# A nanobody at the helix and strand face of a UPF0102 protein

A phenylalanine projecting from a strand marks this site on the UPF0102 protein D0T08_13225 from Emticicia. Beside it runs a helix that mixes hydrophobic side chains with lysines and acidic residues. The binder was a nanobody of 116 residues, numbered here sequentially along its chain rather than by an antibody scheme, and the target is numbered likewise. All structures and effects on binding described here came from computation, not from experiment.

Target sequence: MAQHNETGNKAEEIAADFLIKKGYTILTRNYVFGKGEIDIIAKKDNWLIFVEVRARTEVIYGFPEQTISKAKASLIMKTAENYVYQKDWRGKIRFDIIAIIVGKNFEIRHFEDVFF

Starting nanobody: QVQLQESGGGLVQAGGSLRLSCVASGRSSFPDAGVWFRQAPGKERKFVAAIVSSITLYAESVKGRFTISRDNAKNTVHLQMNSLKPEDTAVYYCHSQDLEEDKSYWGKGTQVTVSS

Structure prediction before any mutation:
Amino acid sequence: MAQHNETGNKAEEIAADFLIKKGYTILTRNYVFGKGEIDIIAKKDNWLIFVEVRARTEVIYGFPEQTISKAKASLIMKTAENYVYQKDWRGKIRFDIIAIIVGKNFEIRHFEDVFF
Amino acid sequence: QVQLQESGGGLVQAGGSLRLSCVASGRSSFPDAGVWFRQAPGKERKFVAAIVSSITLYAESVKGRFTISRDNAKNTVHLQMNSLKPEDTAVYYCHSQDLEEDKSYWGKGTQVTVSS
């Protein structure tokens, strides 16, 4: 719904700001190819990263930081391949998760290289 | 070493307002995330609001009534609390995360009591 989209949009803004502070350049947000979507595509040096953003607020129990279904992972990979082809990217690629976790603490975690 | 000090708590009637402040000392700048949690008697500590750079997040129970803001010149994060209700009665804790050092900090808390 609109409220859920607003929360997800704020989480993506936090993740993008976090990446910028780590020296990444944000290239595209919400990149779509077919049924696949990538939340953030960013670049640093010879790395092109494809980022899934996960967030929850007021969660009674934990948020799984690295749980992505095999079907969603496949869509993300196909969508990333399309981006690489369209941009003729010849450097390295990486798939990351940025999680905003609200539990006993407020945490922003960056999980690099999560598909391998 | 970062130390967080809350102020601005007190006793207020329902419908009233309070403004909490959290000052960071021991560093030249406030850490990356400024966060408020609250703990009612006998309850778990719960998320209230966060500001990361200029992006704000709110718990559903306070959305529209509370506003978090940051004053970087004063190393301070504020929580403006309007339309206060008896269920807002709690100790309010300032919390911060330094994302580069992967460290978190907690204040000692300030009591907010809302009477009917």

In the starting model, that phenylalanine, target F106, was surrounded by nanobody A33 and V35 from CDR1, A50, V52 and L57 from CDR2, and H95 from CDR3. CDR2 also lay along the target helix at K10, E13 and I14, while CDR3 reached target F18 and I108. The framework met the target's V102 and the loop that follows it. Each candidate carried one nanobody edit and was compared with the current lead, initially the starting design.

## L57->T

The first candidate, L57->T in CDR2, was predicted to be neutral. The leucine had packed against target K10, I14 and F106. The shorter threonine kept K10 and formed hydrogen bonds to both the side chain and the backbone of target T7. These polar contacts may have offset the lost hydrophobic packing. The starting design remained the current lead.

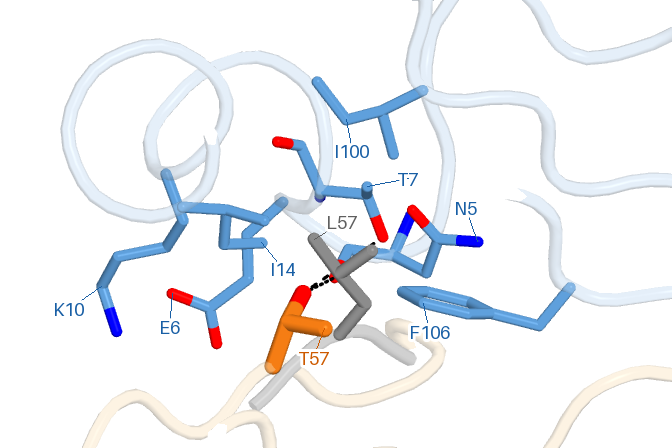
L57->T near target T7, K10, I14 and F106, with the old side chain in gray, the new one in orange and target residues in blue. Only one of the repeated predictions is pictured each time, with dashes for its possible hydrogen bonds; the description keeps to bonds found in a majority of the models.

## L99->F

In CDR3, L99->F was expected to enhance affinity. The leucine had rested on target F18 and I108, and the phenylalanine retained both while extending to target K21. A broad aromatic ring plausibly covered more of this patch, including the hydrocarbon stem of the lysine. Elsewhere, nanobody D32 came against target K21 and framework E44 formed a salt bridge with target K104, although A33 drew away from target F106. This candidate became the current lead.

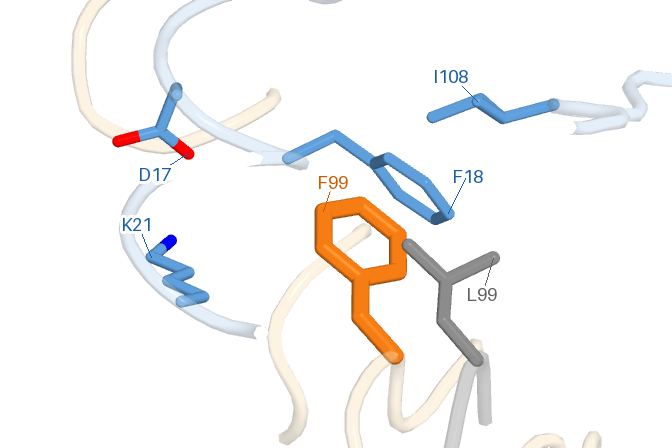
L99->F beside target F18, K21 and I108.

## E100->V

No change in affinity was predicted for E100->V, also in CDR3. The glutamate only grazed target K21, as did the valine. Although an acid near a lysine can look useful, its charge apparently contributed little here. The edit was not kept.

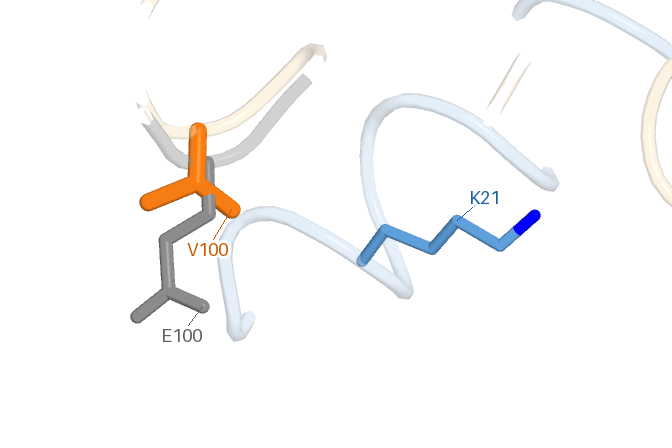
E100->V near target K21.

## H95->R

H95->R, at the base of CDR3, was expected neither to help nor to hurt. In the current lead the histidine made only marginal contact with target F106, whereas arginine hydrogen-bonded to that residue's backbone. The framework contacts shifted too. Nanobody F47 moved its backbone hydrogen bond from target G103 to K104, F37 left target K104, and R45 lost a hydrogen bond to target N105. The gains and losses may have cancelled, and histidine stayed.

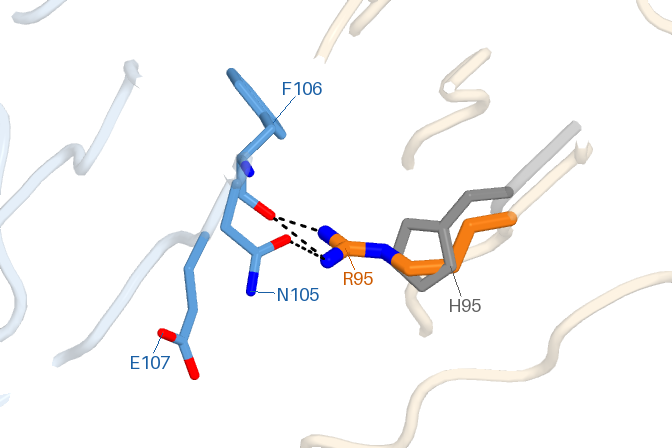
H95->R beside target N105, F106 and E107.

## I55->N

The CDR2 edit I55->N left the predicted affinity about where it was. Isoleucine had packed on target K10, E13 and I14. Asparagine gave up K10, held the other two and hydrogen-bonded to target D17. This charged stretch of helix thus seemed to accept a polar neighbor as readily as a hydrophobic one. The current lead was unchanged.

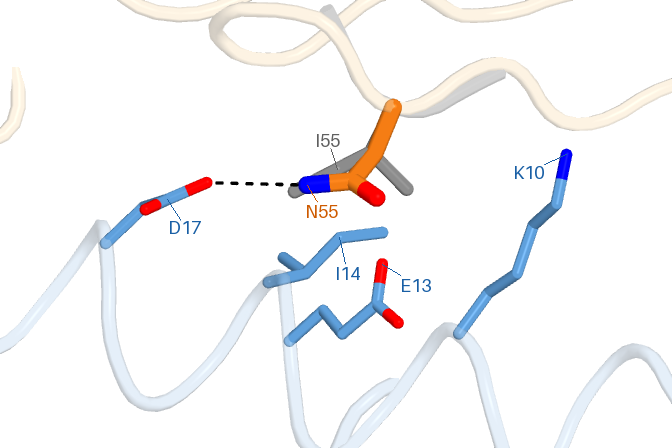
I55->N against target K10, E13, I14 and D17.

## L57->T alongside F99

Made in the current lead, which now carried F99, L57->T gave a large predicted loss. The leucine's packing on target K10, I14 and F106 dwindled to a glancing contact with K10, and this time no bonds to target T7 formed. Nanobody F47 gained contact with target G103, but hydrogen bonds from R45 to target N105 and from Q97 to the target F106 backbone disappeared. Threonine seems to have been tolerable only when it found replacement partners, a reminder that a neutral result need not transfer between backgrounds. Leucine was retained.

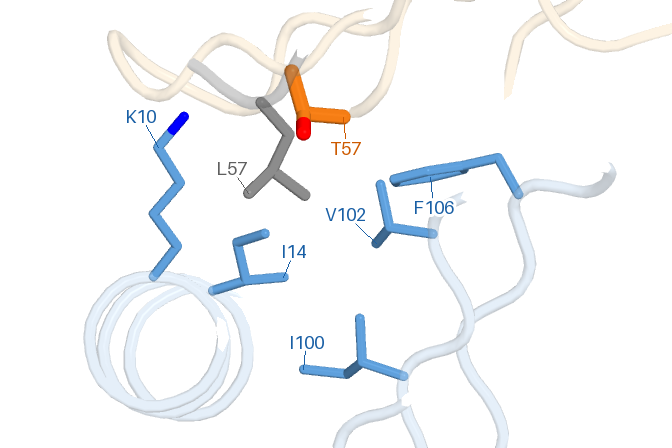
L57->T in the F99 background, near target K10, I14 and F106.

## S53->K

S53->K in CDR2 was predicted to stabilize the complex. Serine had scarcely reached target D17 and K21, while the longer lysine packed against D17. A positive charge should suit that acidic neighbor, although no salt bridge was seen. CDR3 also engaged further, with Q97 packing on target F106 and the F99 backbone hydrogen-bonding to target K22, so part of the benefit may have been indirect. The candidate, carrying K53 and F99, became the current lead.

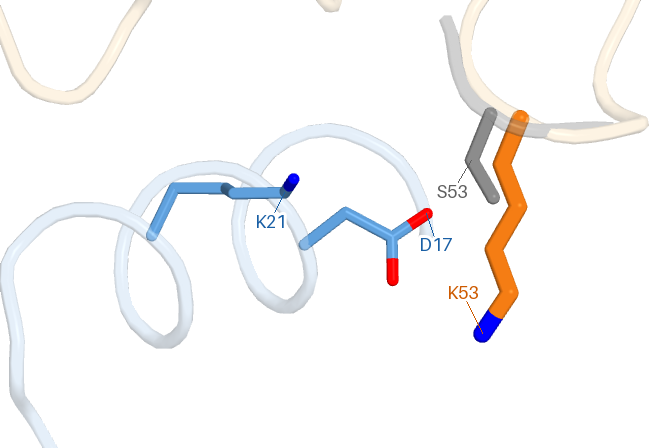
S53->K beside target D17 and K21.

## F99->L

Restoring the original CDR3 residue with F99->L was expected to reduce affinity sharply. Leucine still touched target F18 and I108, but the packing on K21 and the backbone hydrogen bond to K22 were gone. Around target F106, nanobody A33 and H95 regained contacts while F47 lost its packing and Q97 its hydrogen bond. E44 also stopped packing on target K104. The result supported the inference that the ring's greater reach mattered, and F99 stayed.

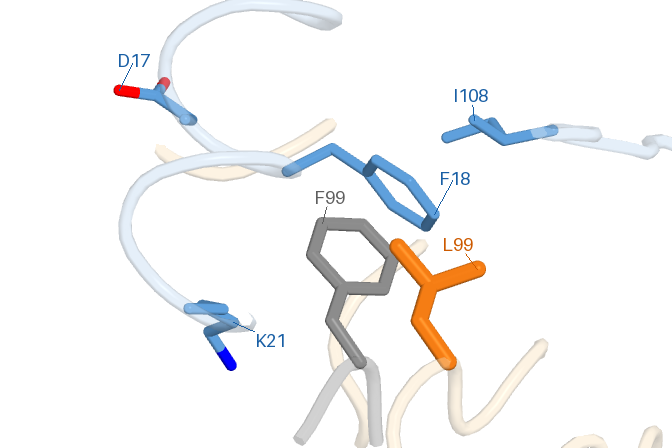
F99->L beside target F18, K21 and I108.

## K103->E

The charge reversal K103->E in CDR3 was predicted to be neutral. Neither lysine nor glutamate made any lasting contact with the target, which probably explains the indifference. The edit was not carried forward.

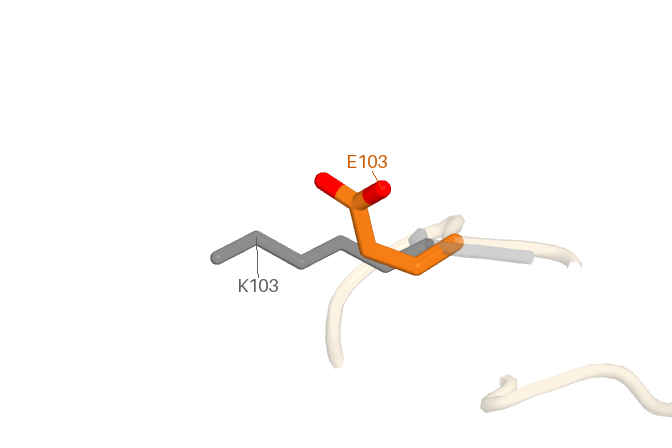
K103->E, with no target residue close enough to be drawn.

## K53->I

K53->I in CDR2 was expected to hurt. Isoleucine packed on target K21 as well as on D17, the lysine's partner, but offered no charge to complement the aspartate. The contacts that had arrived with lysine, Q97 on target F106 and the F99 backbone bond to target K22, both vanished. Extra local packing was apparently no substitute for a long basic side chain, and K53 was kept.

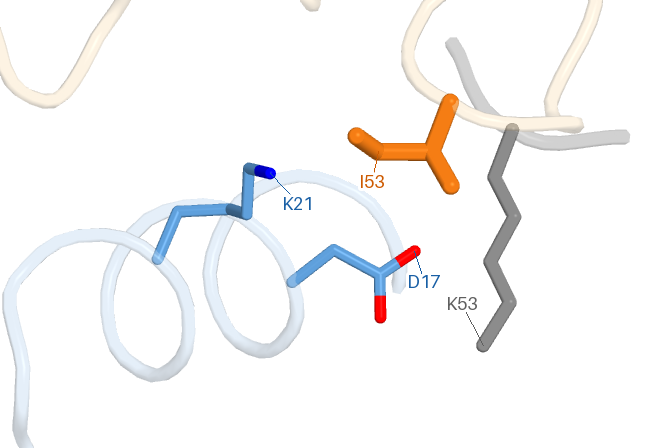
K53->I beside target D17 and K21.

## I55->T

A predicted gain followed from I55->T in CDR2. Threonine packed on the same target residues as isoleucine, K10, E13 and I14, so the contacts did not explain the difference. One possibility is that threonine kept a branched shape while placing less hydrocarbon among charged groups. Asparagine, also polar, had lost K10 and brought no benefit in an earlier background. T55 joined K53 and F99 in the current lead.

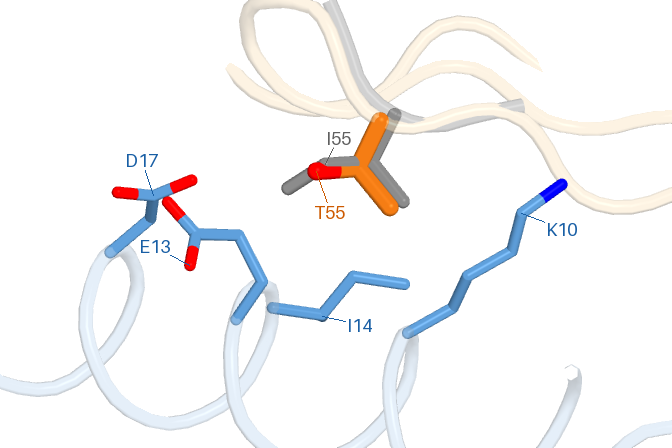
I55->T against target K10, E13 and I14.

## A33->I

A33->I in CDR1 was predicted to be strongly deleterious. Alanine had only brushed target F106, and isoleucine packed against it. New hydrogen bonds ran from nanobody R45 to the target K104 backbone and from T56 to target K10, and F99 touched target D17. However, D32 lost its packing on target K21, and the bonds from Q97 to the target F106 backbone and from F99 to target K22 broke. The added bulk may have wedged the partners out of their former fit. Alanine remained.

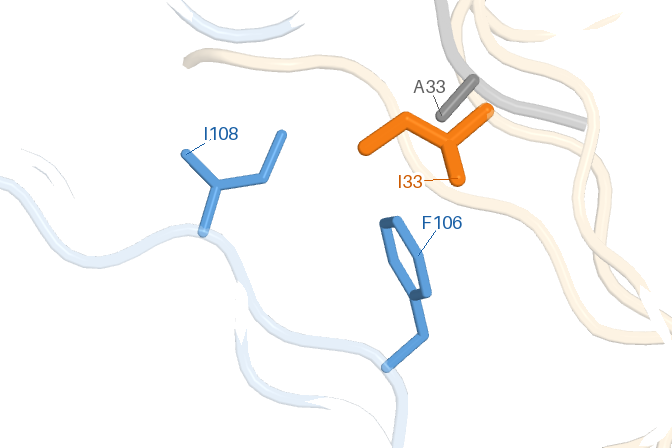
A33->I beside target F106 and I108.

## D102->F

For D102->F in CDR3, the prediction was a steep fall in affinity. The aspartate had formed a salt bridge with target K22, whereas phenylalanine found no stable partner. The F99 backbone bond to K22 went as well, along with the packing of nanobody F47 on target F106. The charge pair probably helped hold CDR3 against this end of the helix, and D102 was retained.

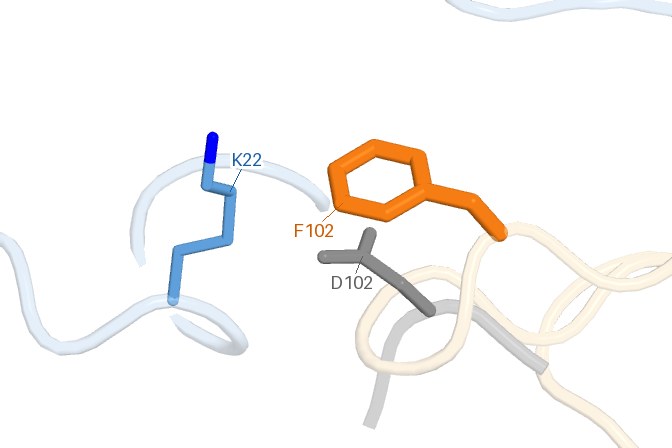
D102->F near target K22.

## F99->E

F99->E in CDR3 was predicted to destabilize the complex severely. Glutamate lay against target F18 and I108 but lost the ring's contact with K21 and the backbone bond to K22. A carboxylate is poorly suited to such hydrophobic neighbors, and it did not pair with either lysine. Nanobody H95 gained a hydrogen bond to the target F106 backbone as Q97 lost its own. The E44 salt bridge to target K104 and the F47 backbone bond to target G103 also broke. The current lead stood.

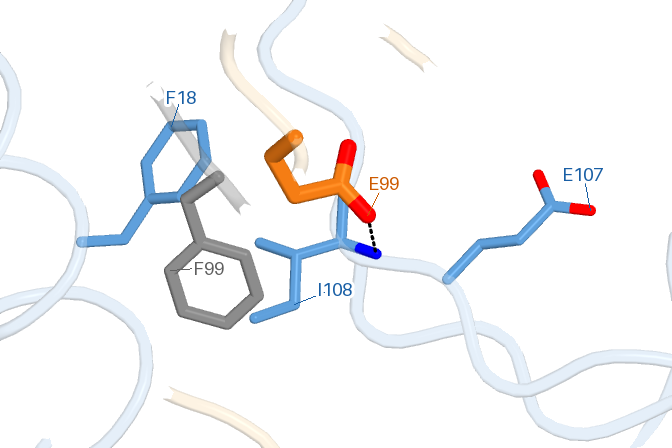
F99->E near target F18, E107 and I108, with the old binder laid onto the new pose.

## D32->F

In CDR1, D32->F was expected to reduce affinity greatly. Aspartate had packed against target K21 and formed a salt bridge with it. Phenylalanine spread over target D17, F18, K21 and I108, but could not supply the charge pair. More distant links also failed: E44 to target K104, F47 to the target G103 backbone and Q97 to the target F106 backbone. A second ring on the patch already occupied by F99 may have disturbed the seating of the whole nanobody. The edit was discarded.

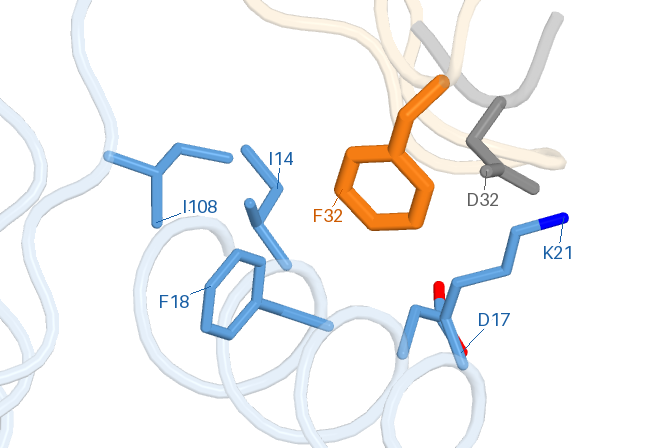
D32->F beside target D17, F18, K21 and I108.

## K53->R

K53->R in CDR2 made no appreciable difference to the predicted affinity. Arginine packed on target D17 as lysine had, and added a salt bridge to it. Taken with the serine and isoleucine results, this suggested that a long, positive side chain mattered more than the particular bond it formed. Lysine stayed in the current lead.

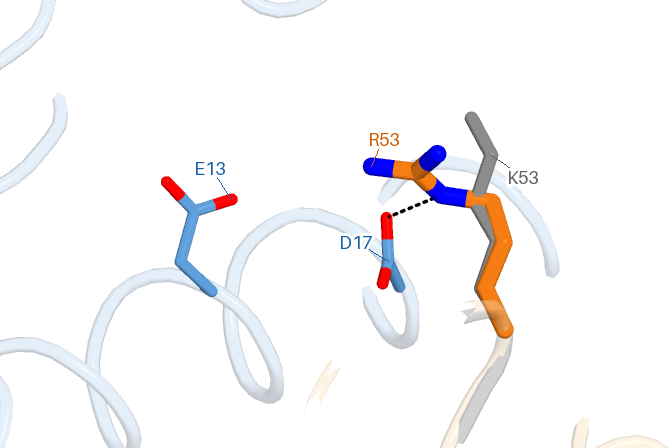
K53->R near target E13 and D17.

## The resulting nanobody

The best design overall carried S53->K + I55->T + L99->F. It was predicted to bind far better than the starting nanobody, and its interface was modelled with confidence.

Final nanobody: QVQLQESGGGLVQAGGSLRLSCVASGRSSFPDAGVWFRQAPGKERKFVAAIVKSTTLYAESVKGRFTISRDNAKNTVHLQMNSLKPEDTAVYYCHSQDFEEDKSYWGKGTQVTVSS

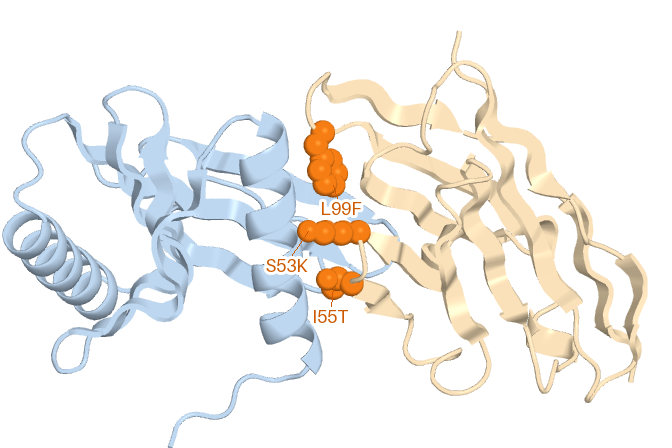
The whole final complex, with the target in pale blue, the nanobody in pale orange and the side chains that differ from the start as orange spheres.

## What the predictions favor at this site

The predictions favor a hydrophobic enclosure for target F106, supplied by nanobody V35, F47, A50 and V52, with Q97 packing against it and bonding to its backbone. Neighboring position 33 did better as alanine than as isoleucine. The patch formed by target F18, I108 and K21 suited an aromatic ring at nanobody position 99 better than leucine or glutamate.

Along the target helix, the favored side chains were leucine at 57 over K10 and I14, threonine at 55 among K10, E13 and I14, and lysine or arginine at 53 beside D17. Aspartates at nanobody positions 32 and 102 paired with target K21 and K22. On the target loop, framework E44 paired with K104, F47 bonded to the G103 backbone and F37 packed on N105. Nanobody positions 95, 100 and 103 tolerated the substitutions tried.

The models argue against replacing either aspartate with an aromatic ring, shortening L57 to threonine once F99 is present, or placing isoleucine at 33 or 53. Added local contact was not enough when it came at the cost of charge pairs or of hydrogen bonds elsewhere in the interface.